# Nanobody recognition of a SnoaL-like domain

The target is a SnoaL-like domain-containing protein from Actinomycetes, possibly represented here by a single domain. The binding site joins a helical stretch to largely hydrophobic strand surfaces, with loops around the edge.

Target sequence: MSEEIDLPAVLSELLFGDESTEPLETTLDRLITPTFVQRINGAVYDRVAYIPHVREMRQLVVGGGELTVLEQFSAGSTIAGRYLFRMVPAQGPGMTFESHLFARVEAGRIDRLVEVARQTEDGDFLSAS

Starting nanobody: DVQLVESGGGLVQPGGSLRLSCAASGDISGIYIMGWYRQAPGKQRELVATIILKVIMNYADSVKGRFTISRDNAKNTVYLQMNSLRPEDTAVYYCNAKKIISKRGAEDYWGQGTLVTVSS

In silico complex, binder last:
């Protein structure tokens, strides 16, 4: 039986997690493969580069974070979807990002993320319903 | 502490191009936004372009299609390529960086500015 992943839960754990509960590298060992690569807006992060990138992102949600699924589909080992990320820094207004991504899953872990993301405002998007 | 140093300003004719540079130094860990603002005489400082998390670029409507923001991560330097310049682009251009200060908040850092003058 294949090990399906709950991609929204995985993304939430990556971005909104707390290292006081679990060290980030331990979290990544459970969630991504040793050969993991992310491509986002043309930038490429392998596993080594992804660690500090995730730490930077986690610092931006000190005031709060939320992931909303707009659409999601699965076919074989691929999950594709559109997501909103709300990121609220400790001071100042929040930022909302729309991400369109394809995730490839290998043995219950993400092996590849390919995505395009942009900053957007609340309601400046099409919902799935 | 973060220091931002702008360069590349000058006098240019309408339709011309300039490339601004902003080098960041000091305690640059935690910078999550870098960008450019401008202020014309008698006007409020306004956003021109930003890079968020090194990957997401935003532009003011007035410069879309003419200006491009980019970043050299190895040099911690952000560039603003300004093409098809117009007299209304005349302003002092300021580099900005936003840095996360632990769990308590974020701080803004500003450069001293570089003057861009577009006139025939």
């Amino acid at each position: 039986m294949s090990e399906e992943i709950d991609l929204p839960a995985v993304l939430s754990e990556l971005l909104f997690g707390d290292e006081s509960t679990e060290p980030l590298e331990t979290t990544l060992d459970r969630l991504i493969t040793p050969t993991f690569v992310q491509r986002i807006n043309g930038a490429v992060y392998d596993r080594v580069a992804y660690i500090p990138h995730v730490r930077e992102m986690r610092q931006l949600v000190v005031g709060g974070g939320e992931l909303t699924v707009l659409e999601q589909f699965s076919a074989g080992s691929t999950i594709a979807g559109r997501y909103l990320f709300r990121m609220v820094p400790a001071q100042g207004p929040g930022m909302t990002f729309e991400s369109h991504l394809f995730a490839r899953v290998e043995a219950g872990r993400i092996d590849r993320l390919v995505e395009v993301a942009r900053q957007t405002e609340d309601g400046d998007f099409l919902s799935a319903s | 502490d973060v220091q931002l140093v702008e360069s590349g300003g000058g006098l240019v004719q309408p339709g011309g191009s300039l490339r601004l540079s902003c080098a960041a130094s000091g305690d640059i860990s935690g910078i999550y936004i870098m960008g450019w603002y401008r202020q014309a005489p008698g006007k409020q400082r306004e956003l021109v372009a930003t890079i968020i998390l090194k990957v997401i670029m935003n532009y003011a409507d007035s410069v879309k299609g003419r200006f491009t923001i980019s970043r050299d991560n190895a040099k911690n330097t952000v560039y603003l390529q300004m093409n098809s310049l117009r007299p209304e682009d005349t302003a002092v251009y300021y580099c900005n960086a936003k840095k996360i200060i632990s769990k308590r908040g974020a701080e803004d850092y500003w450069g001293q500015g570089t003057l861009v003058t577009v006139s025939s």

Residues are numbered sequentially along each chain, without an antibody numbering scheme. All structures and binding effects described here are computed, and none is measured. Each round edits the nanobody and compares the result with the reference, the best design so far.

## The CDR3 edge and the CDR2 core

Round 1 changes isoleucine 100 to threonine, arginine 104 to aspartate and glycine 105 to methionine, and the modelled interaction gets stronger. Position 100 gives up packing on target Leu60 and only brushes Gln59, Val62 and Ala90. Target Gln91, previously just grazed by Arg104, gains a backbone hydrogen bond with Asp104 and packing from Met105. Better anchoring on this loop may explain the gain. All three edits enter the reference.

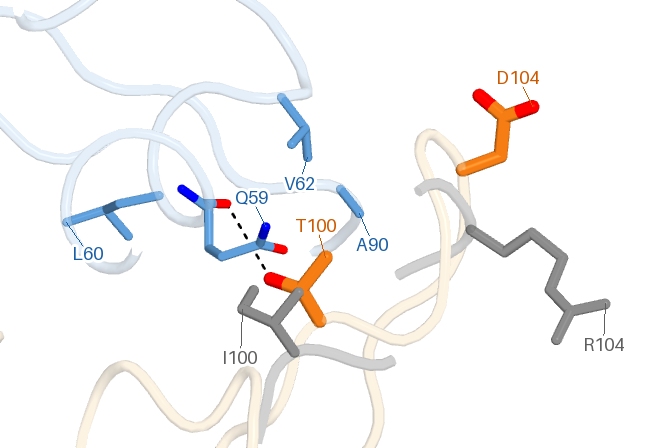
Isoleucine 100 to threonine and arginine 104 to aspartate near target Gln59, Leu60, Val62 and Ala90, with old side chains gray, new ones orange and target residues blue. In every panel, a dashed line is a polar contact in that particular model; only those that persist from model to model count as bonds in the text.

In round 2, valine 55 to glutamine with isoleucine 56 to valine is predicted to destabilize the complex severely. No reliable binding arrangement emerges. In the reference, Val55 rests on target Ile40 and Tyr45 and makes a backbone hydrogen bond with Asn41, while Ile56 lies against Phe97, Ala117 and Arg118. Adding polarity and removing bulk could each disturb this close packing.

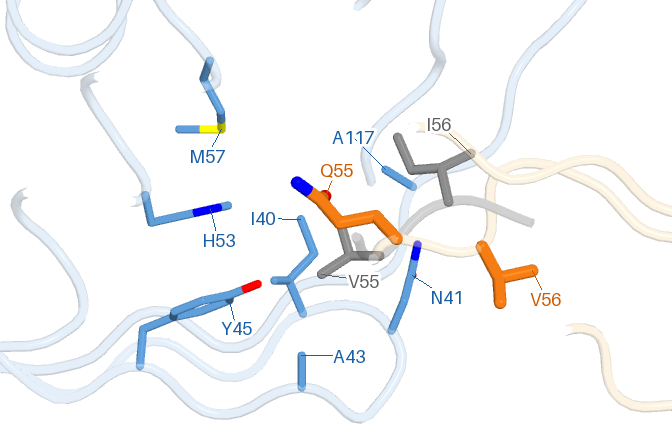
Valine 55 to glutamine and isoleucine 56 to valine, with target Ile40, Asn41, Tyr45 and Ala117.

Round 3, lysine 54 to methionine with threonine 100 to glutamine, gives a poorer predicted binder. Uncharged Met54 cannot keep the salt bridge to target Glu56 and merely grazes Tyr45. Gln100 reaches further along the target loop than threonine, but only lightly. The bridge seems to be lost without compensation.

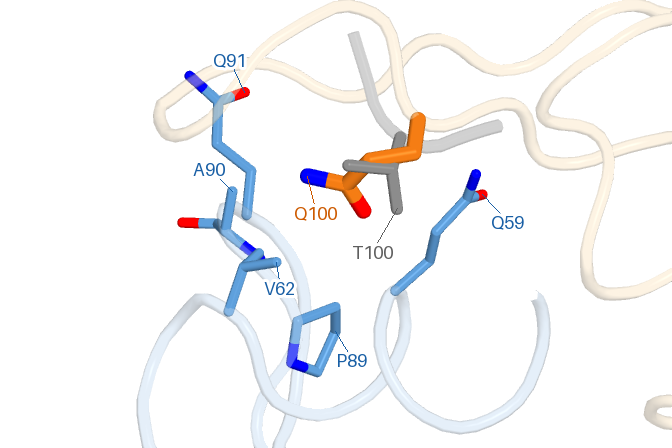
Threonine 100 to glutamine beside target Gln59, Val62, Pro89, Ala90 and Gln91.

With isoleucine 52 to leucine and leucine 53 to serine in round 4, the modelled interaction gets much weaker. Ile52 normally meets target Phe97, and Leu53 covers target Glu56, Met57 and Leu60. Altered branching or a hydroxyl near these hydrophobic groups may be responsible, but the variant cannot be placed with confidence.

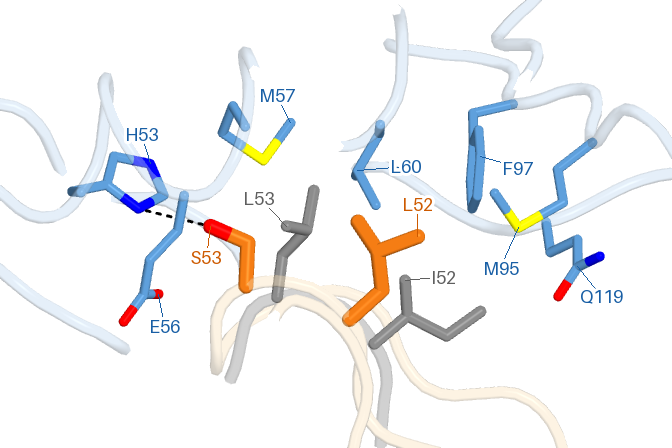
Isoleucine 52 to leucine and leucine 53 to serine among target Glu56, Met57, Leu60 and Phe97.

Round 5 combines serine 102 to threonine, methionine 105 to leucine and alanine 106 to valine, and is predicted to destabilize the complex. Thr102 remains peripheral. Val106 keeps its packing on target Gln91 and adds a backbone hydrogen bond, but Leu105 only skims that residue. Methionine's longer, flexible chain may fit here better.

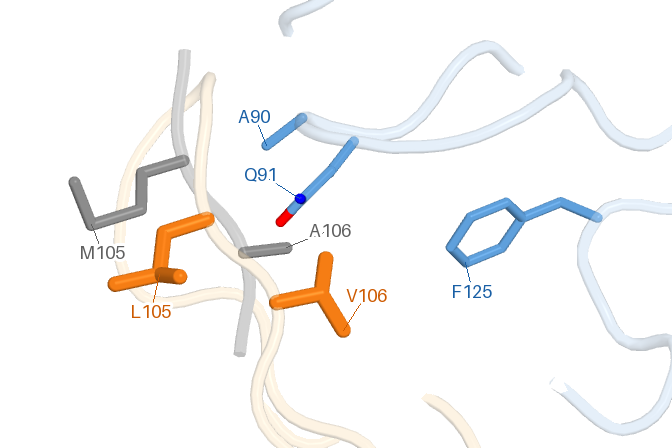
Methionine 105 to leucine and alanine 106 to valine near target Ala90 and Gln91.

Leucine 53 to valine, valine 55 to alanine and threonine 100 to tyrosine make round 6 a far poorer predicted binder, with no dependable model of the complex. Two side chains shrink, one facing the target helix and one facing target Ile40 and Tyr45, while a large ring replaces a lightly contacting threonine. Lost packing and crowding are both plausible.

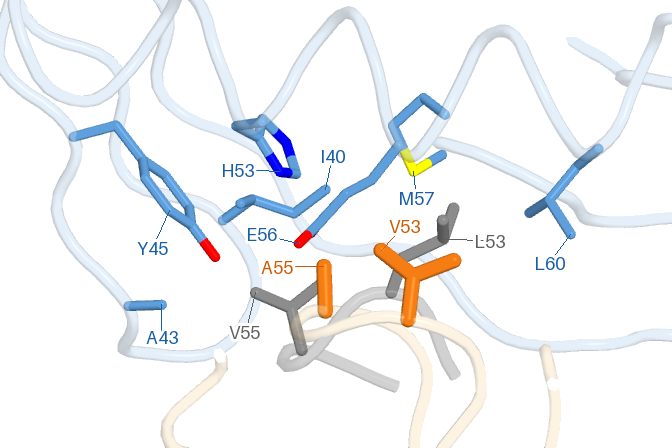
Leucine 53 to valine and valine 55 to alanine, with target Ile40, Tyr45, Met57 and Leu60.

## CDR1 and its neighbours along the target helix

In round 7, glycine 30 to leucine with methionine 57 to threonine is predicted to stabilize the complex. Leu30 packs against target Gln59, which glycine scarcely reached, and nanobody Tyr32 now does so too. Nanobody position 57 makes no lasting contact before or after. Covering the glutamine's methylene groups is the likelier benefit, although neither edit is tested alone. Both join the reference.

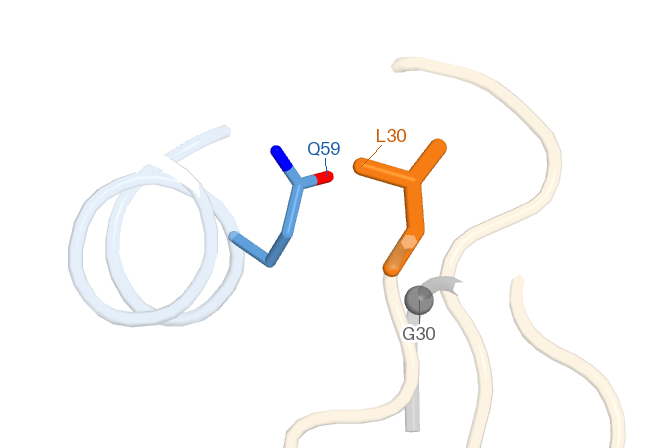
Glycine 30 to leucine beside target Gln59.

Round 8 changes tyrosine 32 to lysine and isoleucine 52 to tryptophan, and the modelled interaction weakens sharply. No convincing complex is found. The Tyr32 ring had spanned target Gln59, Leu60 and Pro89, a surface that a flexible, charged chain probably covers poorly. Tryptophan may also be too large beside target Phe97.

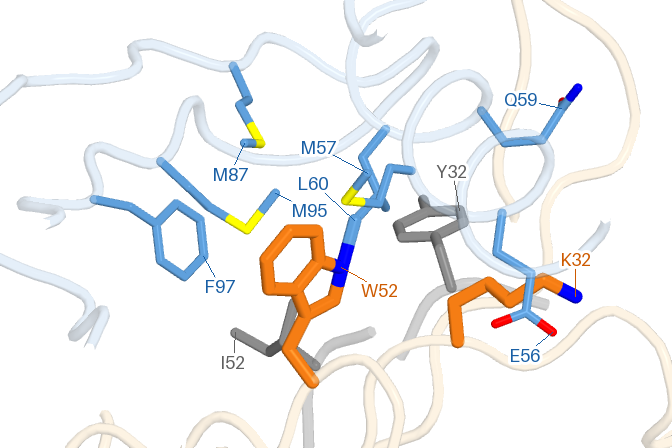
Tyrosine 32 to lysine and isoleucine 52 to tryptophan, with target Gln59, Leu60, Met95 and Phe97.

Round 9 brings leucine 53 to glycine, lysine 54 to glycine and alanine 106 to threonine, yielding a much poorer predicted binder. The edits remove the leucine's packing on the helix and the lysine's bridge to target Glu56, and enlarge a residue that lightly meets target Ala90 and Gln91. Without a trustworthy structure, the cause remains open.

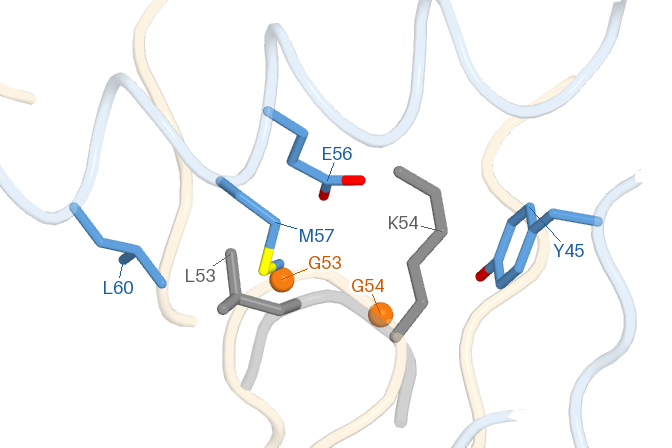
Leucine 53 to glycine and lysine 54 to glycine, facing target Tyr45, Glu56, Met57 and Leu60.

After isoleucine 33 to glutamine and threonine 100 to asparagine in round 10, the modelled interaction is essentially unchanged. Gln33 loses most of the isoleucine's contact with target Met95. Where Thr100 packed on target Gln59, Asn100 hydrogen-bonds to its backbone and side chain and rests on Ala90. Gain and loss may cancel, and the reference stays.

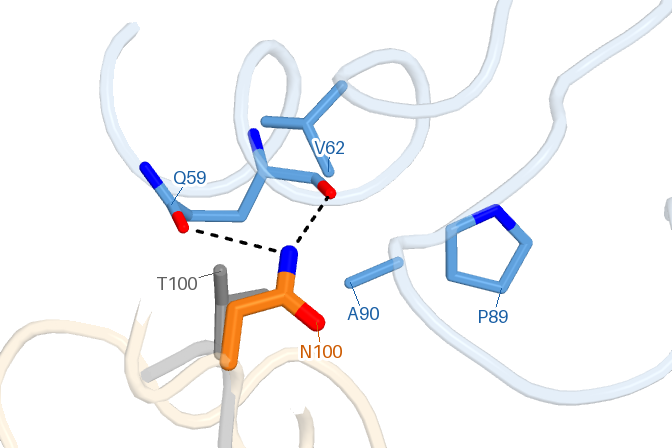
Threonine 100 to asparagine near target Gln59, Val62, Pro89 and Ala90.

## The CDR2 turn and the CDR3 loop

In round 11, leucine 53 to glycine, lysine 98 to leucine and alanine 106 to threonine are predicted to destabilize the complex greatly, and its geometry becomes uncertain. Leu53 again loses its helix contacts, and position 106 grows beside the target loop. Lys98 has no persistent target contact, so any effect there is probably indirect.

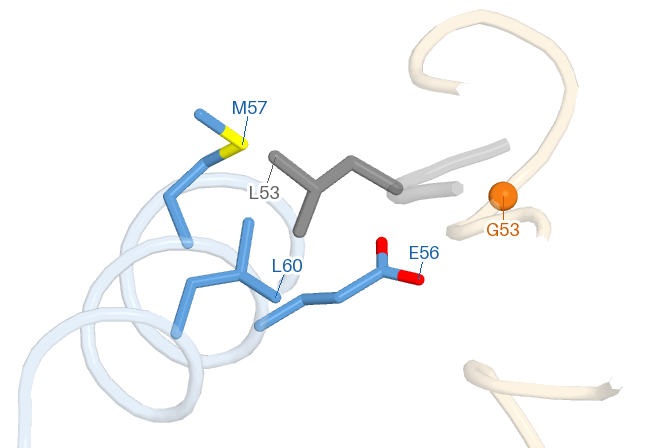
Leucine 53 to glycine opposite target Glu56, Met57 and Leu60.

Round 12 applies only leucine 53 to glycine and alanine 106 to threonine, and the modelled interaction again gets far weaker. This pair suffices to prevent a confident placement, without any edit at Lys98. Whether the problem lies at the helix, the loop or both is unresolved.

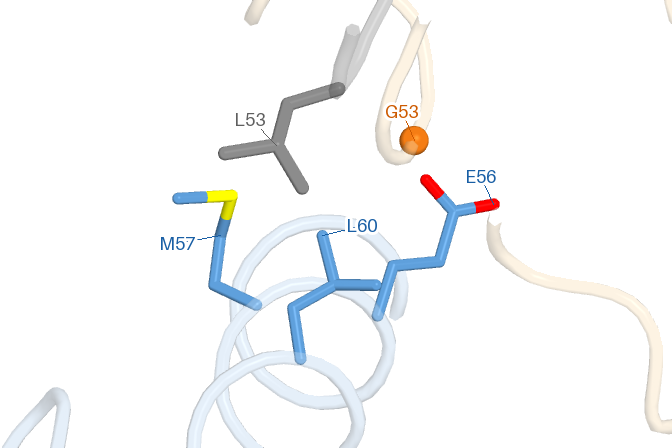
Leucine 53 to glycine, with target Glu56, Met57 and Leu60.

Round 13 pairs leucine 53 to glycine with lysine 54 to glycine and produces a much better predicted binder. The glycines touch the target only lightly, and Thr100 stops packing on target Gln59, but other residues engage. Ile52 reaches target Leu60, Val55 meets target His53, and framework Arg71 takes over the salt bridge to target Glu56. A smaller, more flexible turn apparently lets these neighbours settle against the helix. Leu53 and Lys54 are therefore dispensable as a pair, and this design becomes the reference. It differs from round 9 only by keeping Ala106, which implicates the threonine in that earlier result.

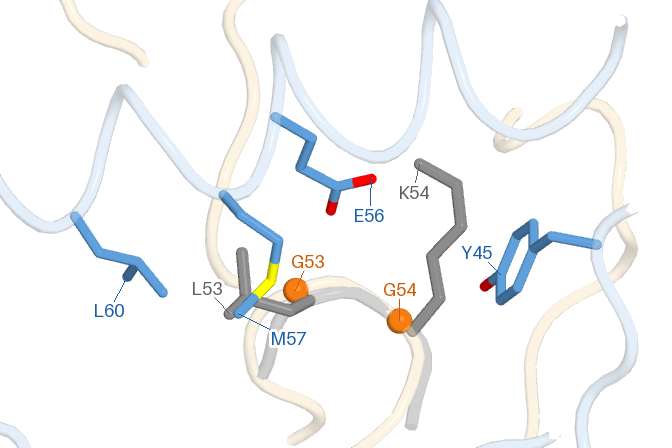
Leucine 53 to glycine and lysine 54 to glycine beside target Tyr45, Glu56, Met57 and Leu60.

Isoleucine 33 to alanine with alanine 106 to threonine, in round 14, leaves an equivalent predicted binder, so the reference stands. Ala33 loses an already faint contact with target Met95. Thr106 keeps the backbone hydrogen bond with target Gln91 and adds packing on it and Ala90. Threonine can thus fit alongside both glycines, and the contacts do not explain the contrast with round 9.

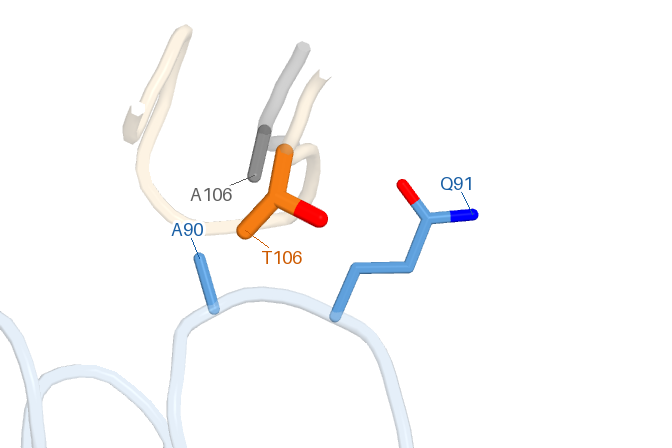
Alanine 106 to threonine against target Ala90 and Gln91.

Round 15, isoleucine 101 to valine with alanine 106 to threonine, is predicted to destabilize the complex markedly, leaving no credible bound structure. Ile101 makes no sustained target contact, whereas Ala106 hydrogen-bonds through the backbone with target Gln91. A change in CDR3 shape is possible, but the contacts offer no clear explanation.

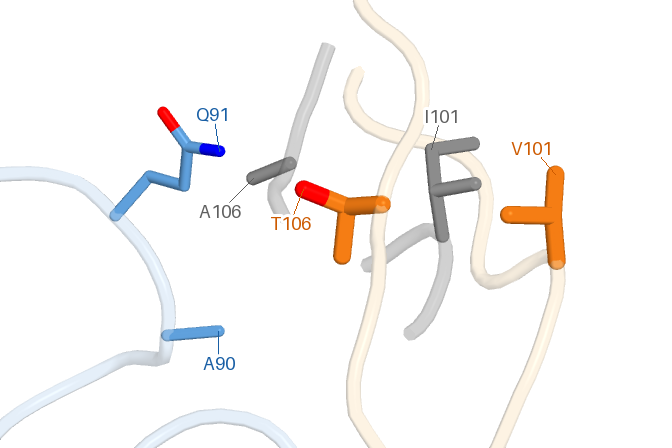
Isoleucine 101 to valine and alanine 106 to threonine, with target Ala90 and Gln91.

## The assembled interface

The best design is that of round 13, which also carries the edits of rounds 1 and 7. It is a far better predicted binder than the starting nanobody, and its interface is modelled with confidence.

Final nanobody: DVQLVESGGGLVQPGGSLRLSCAASGDISLIYIMGWYRQAPGKQRELVATIIGGVITNYADSVKGRFTISRDNAKNTVYLQMNSLRPEDTAVYYCNAKKTISKDMAEDYWGQGTLVTVSS

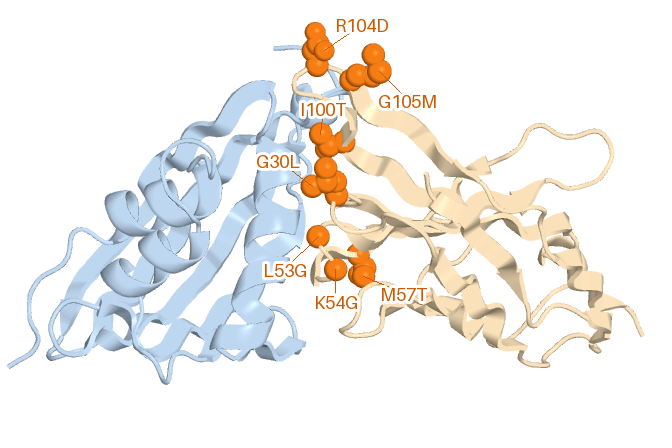
The whole final complex, with the target pale blue, the nanobody pale orange and side chains that differ from the start as orange spheres.

The predictions favor a core of branched hydrophobic side chains: nanobody Ile52 on target Leu60 and Phe97, Val55 on Ile40, Tyr45 and His53, and Ile56 on Phe97, Ala117 and Arg118. Paired glycines at 53 and 54 accompany this packing, with Arg71 supplying the positive charge for target Glu56. In CDR1, aliphatic Leu30 and aromatic Tyr32 cover the helix around target Gln59.

At the rim, the models favor small polar residues, with nanobody Asn58 hydrogen-bonding to target Gln119 and Thr100 to Gln59. Lys103 rests on target Val62, and the Ala106 backbone bonds with Gln91.

The predictions argue against resizing the core residues or making them polar, replacing the Tyr32 ring, or leaving target Glu56 without a charged partner. Threonine at 106 is tolerated in only one combination and brings no net predicted gain there. Because the edits come in groups, these cautions apply more firmly to the combinations than to any single position.